A phenylalanine in a helical stretch of the target, surrounded by lysines and aliphatic side chains, offered a binder both a greasy surface and a charged rim. The target was a DUF1476 domain-containing protein from Alphaproteobacteria, possibly just one domain of it, and the binder was a nanobody.

Target sequence: MSVVATMNSKRATDEVRHANDELEHFYLEAKRNKKIANWAAKKLGLDKKEYFLELISADLTSAGPKPVIDRILNDFAKAGLEISEEKVWEKLREFESEILGEMLQAQAKQTKAEMKAKEKKDKKKKKK

Starting nanobody: QVQLVETGGGLVQAGGSLRLSCAASGSLFGILAMGWFRQAPGKEREFVATIIDFLDETYYADSVKGRFTISRDNGKNMVYLQMHSLKPEDTAIYYCAASRTFRVTSPEGYPYWGQGTQVTVSS

A model of the two together, with the target as the first chain:
């Protein structure tokens, strides 16, 4: 086995782990951006689906939350809404907490189901 | 890496219906969006519909809203385009596409494409 083949195997493992982390990050950001976009659209009297589509089509989500927040604040200002940057950030953090809480509950539910299935399997082995 | 195969095209009279299917296979990890585009003779590929499964989002071109429905199966390996109230203007080659990005209405956001299926709507 060559040193190049060994290094390529280690690099492939790191690349898969990086891709998994990056994808999870994209999922979290996408869900958060949907919630904040829907909230902003309601304040603006705009269609939620169309507003969210504008945000994701403009590639605003790849550099963290600031570009999305800035777009929302600009739209609020154009509409004459007096909603502060701090209030928009506060709402974003609330949505992040909500999504993280939902993810943790889903993980706990999955773990409980796996433990219950293991207990059934163990009882079958004991009965035999 | 990702392979997409369209089926369900054909000839239909105006006002009729067709259902297109797209079977996806290969390395599907990281696919965020799947969609349909179409290309009439002498025109550029144009957006028809897209689905972003994990967000429960679907989007449609204005020209097909209310007539076309994009959907997927529970396994997320099949995407469908149900077409109703078809018009001669819907005549095109329909392509299934898959993306690892959120640029969901432009062809540049889709690195993976099927070979296309012909839909012909006669008057």
């Amino acid at each position: 086995m060559s040193v190049v083949a060994t290094m390529n195997s280690k690099r492939a493992t790191d690349e898969v782990r990086h891709a998994n982390d990056e994808l999870e990050h994209f999922y979290l950001e996408a869900k958060r951006n949907k919630k904040i976009a829907n909230w902003a659209a309601k304040k603006l009297g705009l269609d939620k689906k169309e507003y969210f589509l504008e945000l994701i089509s403009a590639d605003l989500t790849s550099a963290g939350p600031k570009p999305v927040i800035d777009r929302i604040l600009n739209d609020f200002a154009k509409a004459g809404l007096e909603i502060s940057e701090e209030k928009v950030w506060e709402k974003l953090r609330e949505f992040e907490s909500e999504i993280l809480g939902e993810m943790l509950q889903a993980q706990a539910k999955q773990t409980k189901a796996e433990m219950k299935a293991k207990e059934k399997k163990d009882k079958k082995k004991k009965k035999k | 890496q990702v392979q997409l195969v369209e089926t369900g095209g054909g000839l239909v009279q105006a006002g009729g219906s067709l259902r297109l299917s797209c079977a996806a296979s290969g390395s599907l990890f990281g696919i965020l969006a799947m969609g349909w585009f179409r290309q009439a003779p002498g025109k550029e590929r144009e957006f028809v519909a897209t689905i972003i499964d994990f967000l429960d989002e679907t989007y449609y071109a204005d020209s097909v809203k209310g007539r076309f429905t994009i959907s997927r199966d529970n396994g997320k390996n099949m995407v469908y385009l149900q077409m109703h109230s078809l018009k001669p203007e819907d005549t095109a080659i329909y392509y299934c596409a898959a993306s690892r990005t959120f640029r969901v209405t432009s062809p540049e956001g889709y690195p993976y494409w099927g070979q296309g299926t012909q839909v012909t709507v006669s008057s």

All structures and effects on binding described here were computed, not measured. Numbering runs sequentially along each chain rather than following an antibody scheme.

The first variant changed the binder's isoleucine 52 to leucine, in CDR2, where the isoleucine only grazed target Ile56. Computed binding fell sharply, and no reliable pose emerged. So marginal a contact hardly explained the loss; the branched side chain may have supported the loop.

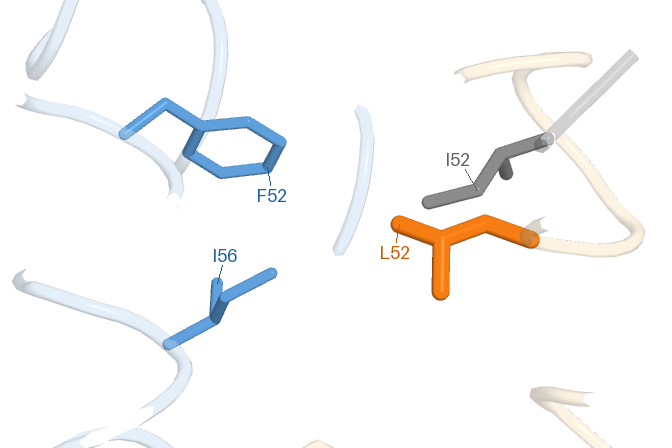
Isoleucine 52 to leucine near target Phe52 and Ile56, with the old side chain gray, the new one orange and target residues blue. The close-ups each come from a single predicted structure, whose polar contacts are dashed; some don't hold up in repeat predictions, and the text doesn't count them.

Returning to the start, the next variant combined isoleucine 52 to phenylalanine with arginine 103 to phenylalanine, at a CDR3 position that lay against target Asp59. It underperformed badly in silico, with an uncertain placement. Either disturbing position 52 or removing a positive charge beside an aspartate could have been responsible.

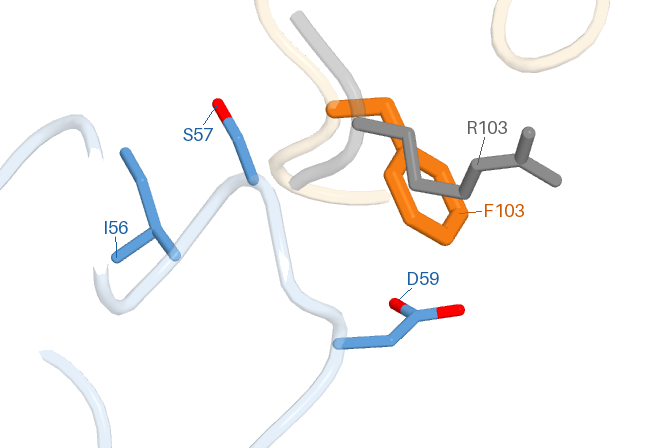
Arginine 103 to phenylalanine, overlaid on the earlier pose, with target Ile56, Ser57 and Asp59.

Tyrosine 59 to glutamine replaced a CDR2 ring that rested on target Lys49, Leu53 and Ile56. This was expected to hurt greatly, and the complex could not be modelled with confidence. Glutamine probably lacked the broad face needed to cover those aliphatic side chains.

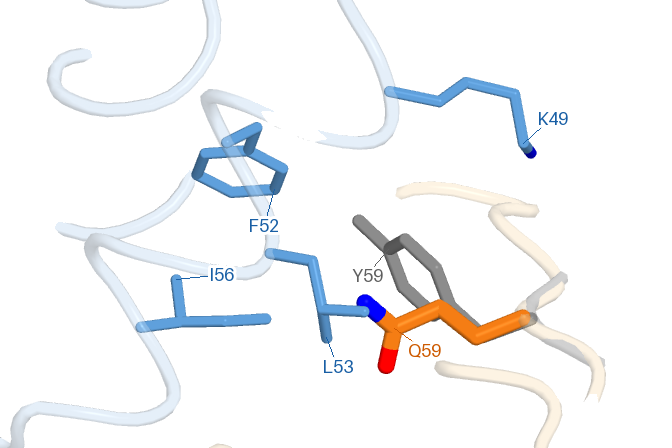
Tyrosine 59 to glutamine, overlaid on the earlier pose, with target Lys49, Phe52, Leu53 and Ile56.

Tyrosine 59 to glutamine was then paired with leucine 55 to tyrosine. This CDR2 leucine nestled among target Ala30, Lys31 and Phe52, with a backbone hydrogen bond to Lys34. Computed binding dropped far below the start, without a dependable pose. Since the glutamine alone had done likewise, little could be learned about position 55.

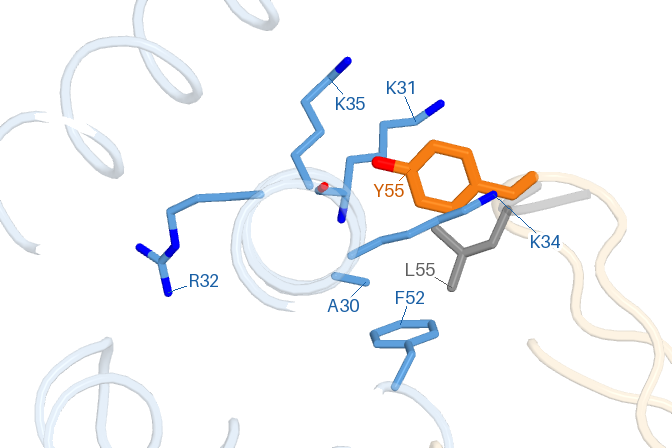
Leucine 55 to tyrosine, overlaid on the earlier pose, with target residues including Ala30, Lys31 and Phe52.

Leucine 55 to phenylalanine came with glutamate 57 to methionine. The glutamate had touched target Phe52 and formed salt bridges with Lys34 and Lys49. The pair underperformed in silico, leaving the binding mode unclear. Methionine cannot form salt bridges, a plausible cost, though the larger ring may also have mattered.

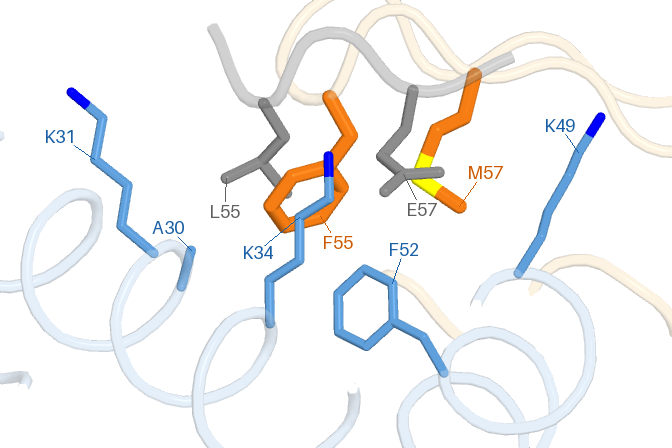
Leucine 55 to phenylalanine and glutamate 57 to methionine, with target Ala30, Lys31, Lys34, Lys49 and Phe52.

Another variant joined leucine 55 to tyrosine with leucine 32 to isoleucine, at a CDR1 position touching target Tyr27. Computed binding went down steeply, and no trustworthy pose was found. Crowding at position 55 was possible, but the two effects could not be separated.

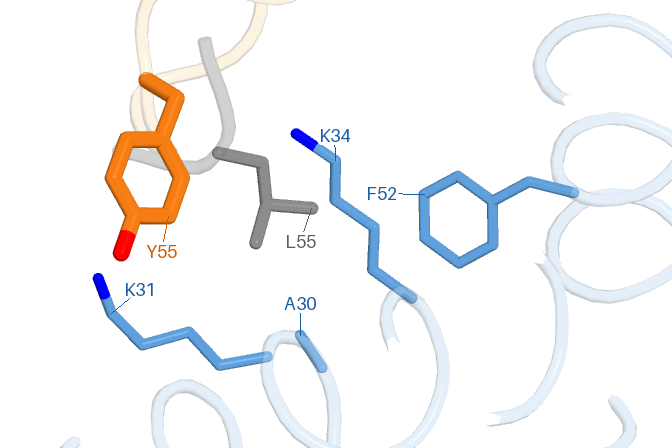
Leucine 55 to tyrosine, overlaid on the earlier pose, with target Ala30, Lys31, Lys34 and Phe52.

Phenylalanine 54 to tyrosine added a hydroxyl to a CDR2 ring lying against target Tyr27 and Ala30. The variant was far weaker in silico and could not be placed reliably. The hydroxyl perhaps found neither room nor a hydrogen-bond partner.

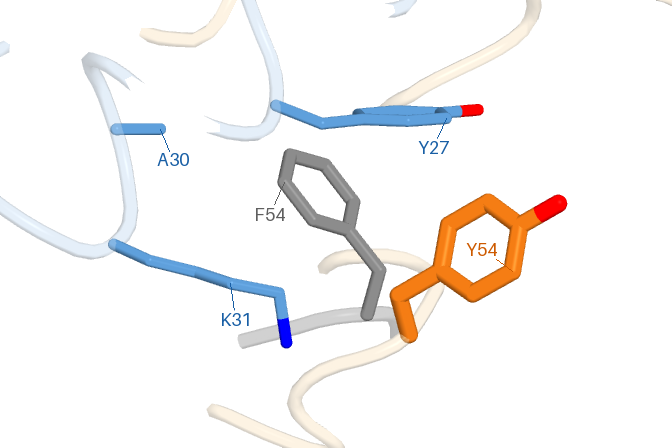
Phenylalanine 54 to tyrosine, overlaid on the earlier pose, with target Tyr27, Ala30 and Lys31.

Aspartate 56 to tryptophan altered a CDR2 residue that just brushed target Lys34. It was expected to hurt severely, and the pose was unresolved. Lost contacts explained little, but the loop may have needed a smaller or acidic residue.

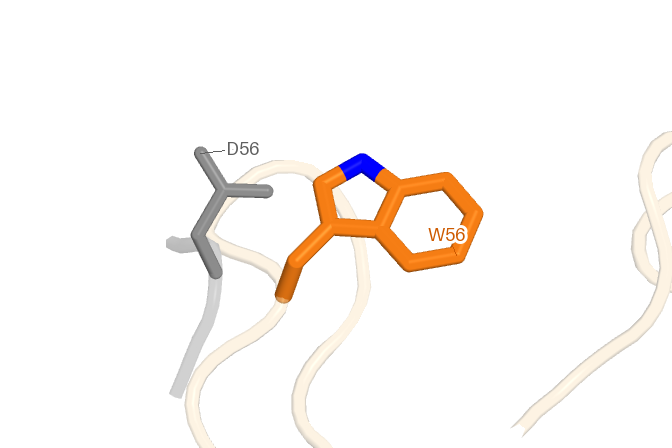
Aspartate 56 to tryptophan, overlaid on the earlier pose, with no target residue near enough to draw.

Leucine 55 to aspartate and tyrosine 59 to isoleucine changed the binder's contacts around target Phe52 and Leu53 together. Computed binding plunged, again without a credible pose. A charge in a nonpolar niche and the loss of a ring were both plausible causes.

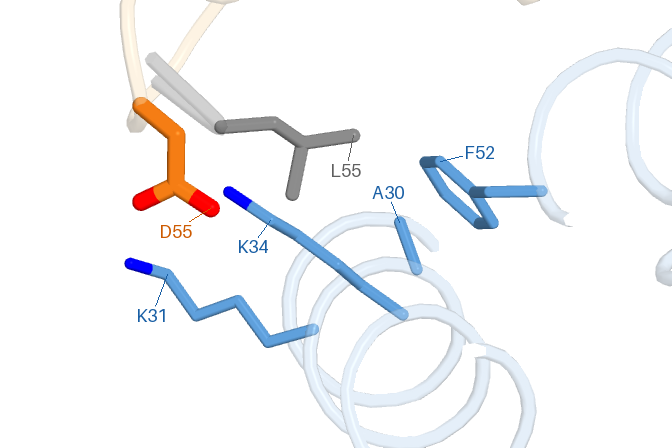
Leucine 55 to aspartate, overlaid on the earlier pose, with target Ala30, Lys31, Lys34 and Phe52.

Still on the starting design, phenylalanine 29 to tyrosine, aspartate 53 to glutamate and threonine 105 to isoleucine were tried together. Binder Phe29, in CDR1, had touched target Ala19, Asn20 and Leu23; Asp53, in CDR2, had no steady partner; and Thr105, in CDR3, had met target Leu53. The trio underperformed heavily in silico and gave no firm pose, so contacts could not identify the cause.

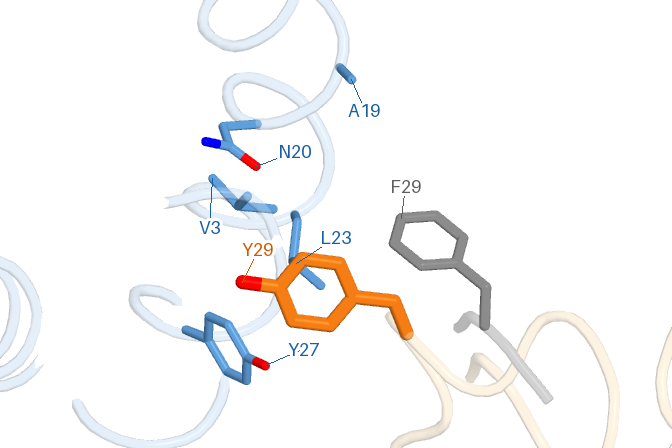
Phenylalanine 29 to tyrosine, with target residues including Ala19, Asn20 and Leu23.

Phenylalanine 29 to tyrosine and threonine 105 to isoleucine were next combined with aspartate 56 to glutamate, at the position brushing target Lys34. This variant outperformed the start in silico and became the best design so far. Binder Tyr29 kept touching target Ala19 and Leu23 and hydrogen-bonded to the backbone of Ala19 and Asn20. Binder Ile105 gave target Leu53 a more hydrophobic partner, while Glu56 still only skimmed Lys34. No single replacement could take the credit, but the comparison cast suspicion on glutamate 53 in the preceding variant.

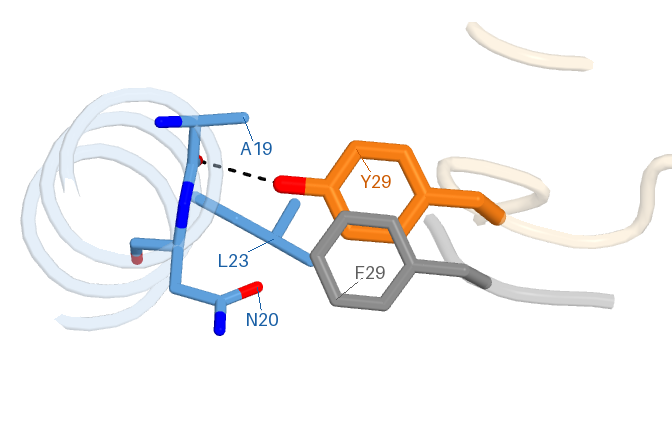
Phenylalanine 29 to tyrosine, with target Ala19, Asn20 and Leu23.

On that new background, proline 107 to alanine and proline 111 to aspartate changed two CDR3 residues with no steady target contact. Computed binding went up, and both were carried forward. Neither new residue engaged the target consistently, so the gain may have come indirectly, through loop shape.

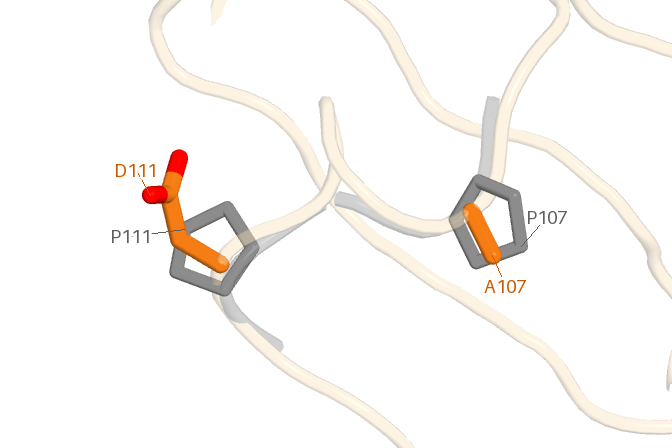
Proline 107 to alanine and proline 111 to aspartate, with no target residue near enough to draw.

Phenylalanine 102 to leucine followed, in CDR3, where the ring by then lay against target Phe26 and Ile56. It was expected to help and joined the best design so far. Leucine kept both partners, suggesting that a smaller hydrophobic side chain fitted between them more comfortably.

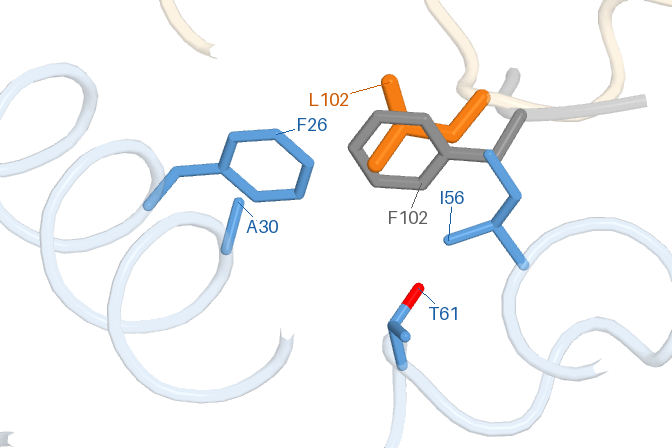
Phenylalanine 102 to leucine, with target Phe26, Ala30, Ile56 and Thr61.

Tyrosine 29 to serine was paired with leucine 32 to aspartate. The tyrosine had touched target Ala19 and Leu23 and hydrogen-bonded to the Ala19 backbone, while the leucine now met target Phe26. Computed binding went down sharply, and the pair was dropped. Binder Ser29 made no steady contact, and Asp32 put a charge against the Phe26 ring; either could have been costly.

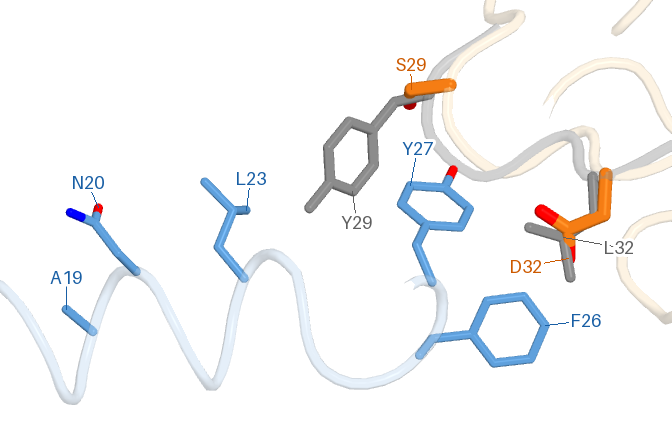
Tyrosine 29 to serine and leucine 32 to aspartate, with target Ala19, Asn20, Leu23, Phe26 and Tyr27.

Leucine 55 to glutamine, made alone, revisited the niche among target Ala30, Lys31 and Phe52. It greatly underperformed the best design so far in silico, with no convincing pose. Along with the earlier variants, this suggested that the niche suited leucine in both shape and hydrophobicity.

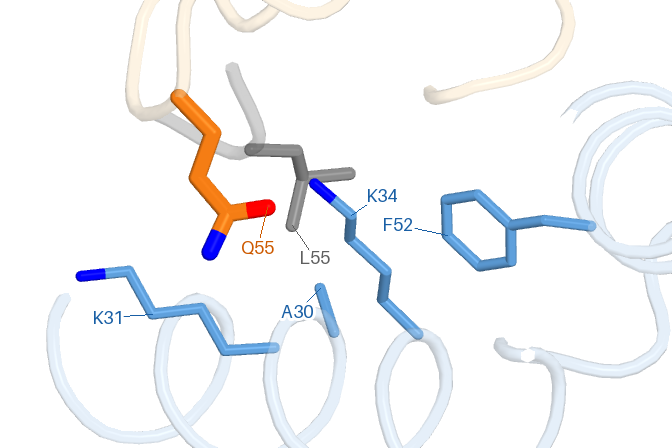
Leucine 55 to glutamine, overlaid on the earlier pose, with target Ala30, Lys31, Lys34 and Phe52.

The best design overall carried Tyr29, Glu56, Leu102, Ile105, Ala107 and Asp111. It far outperformed the start in silico, with a confidently modelled interface.

Final nanobody: QVQLVETGGGLVQAGGSLRLSCAASGSLYGILAMGWFRQAPGKEREFVATIIDFLEETYYADSVKGRFTISRDNGKNMVYLQMHSLKPEDTAIYYCAASRTLRVISAEGYDYWGQGTQVTVSS

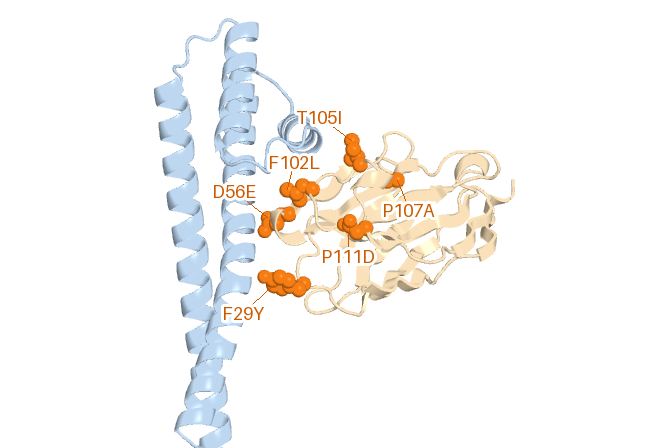
The final complex, with the target pale blue, the binder pale orange and side chains differing from the start as orange spheres.

The predictions favored a conserved CDR2 core: Phe54 against target Phe26, Tyr27 and Ala30, Leu55 beside target Phe52, and Tyr59 over target Lys49 and Leu53. Binder Glu57 paired with target Lys34 and Lys49, supported by backbone hydrogen bonds from binder Leu55 and Thr58, while framework Lys65 formed a salt bridge with target Glu50. Around this core, they favored a hydrogen-bonding aromatic at binder position 29 and aliphatic side chains at 32, 102 and 105. They argued against polar replacements on the hydrophobic contacts, bulky rings at 55 or 56, and even conservative changes at 52 or 54, and probably 53.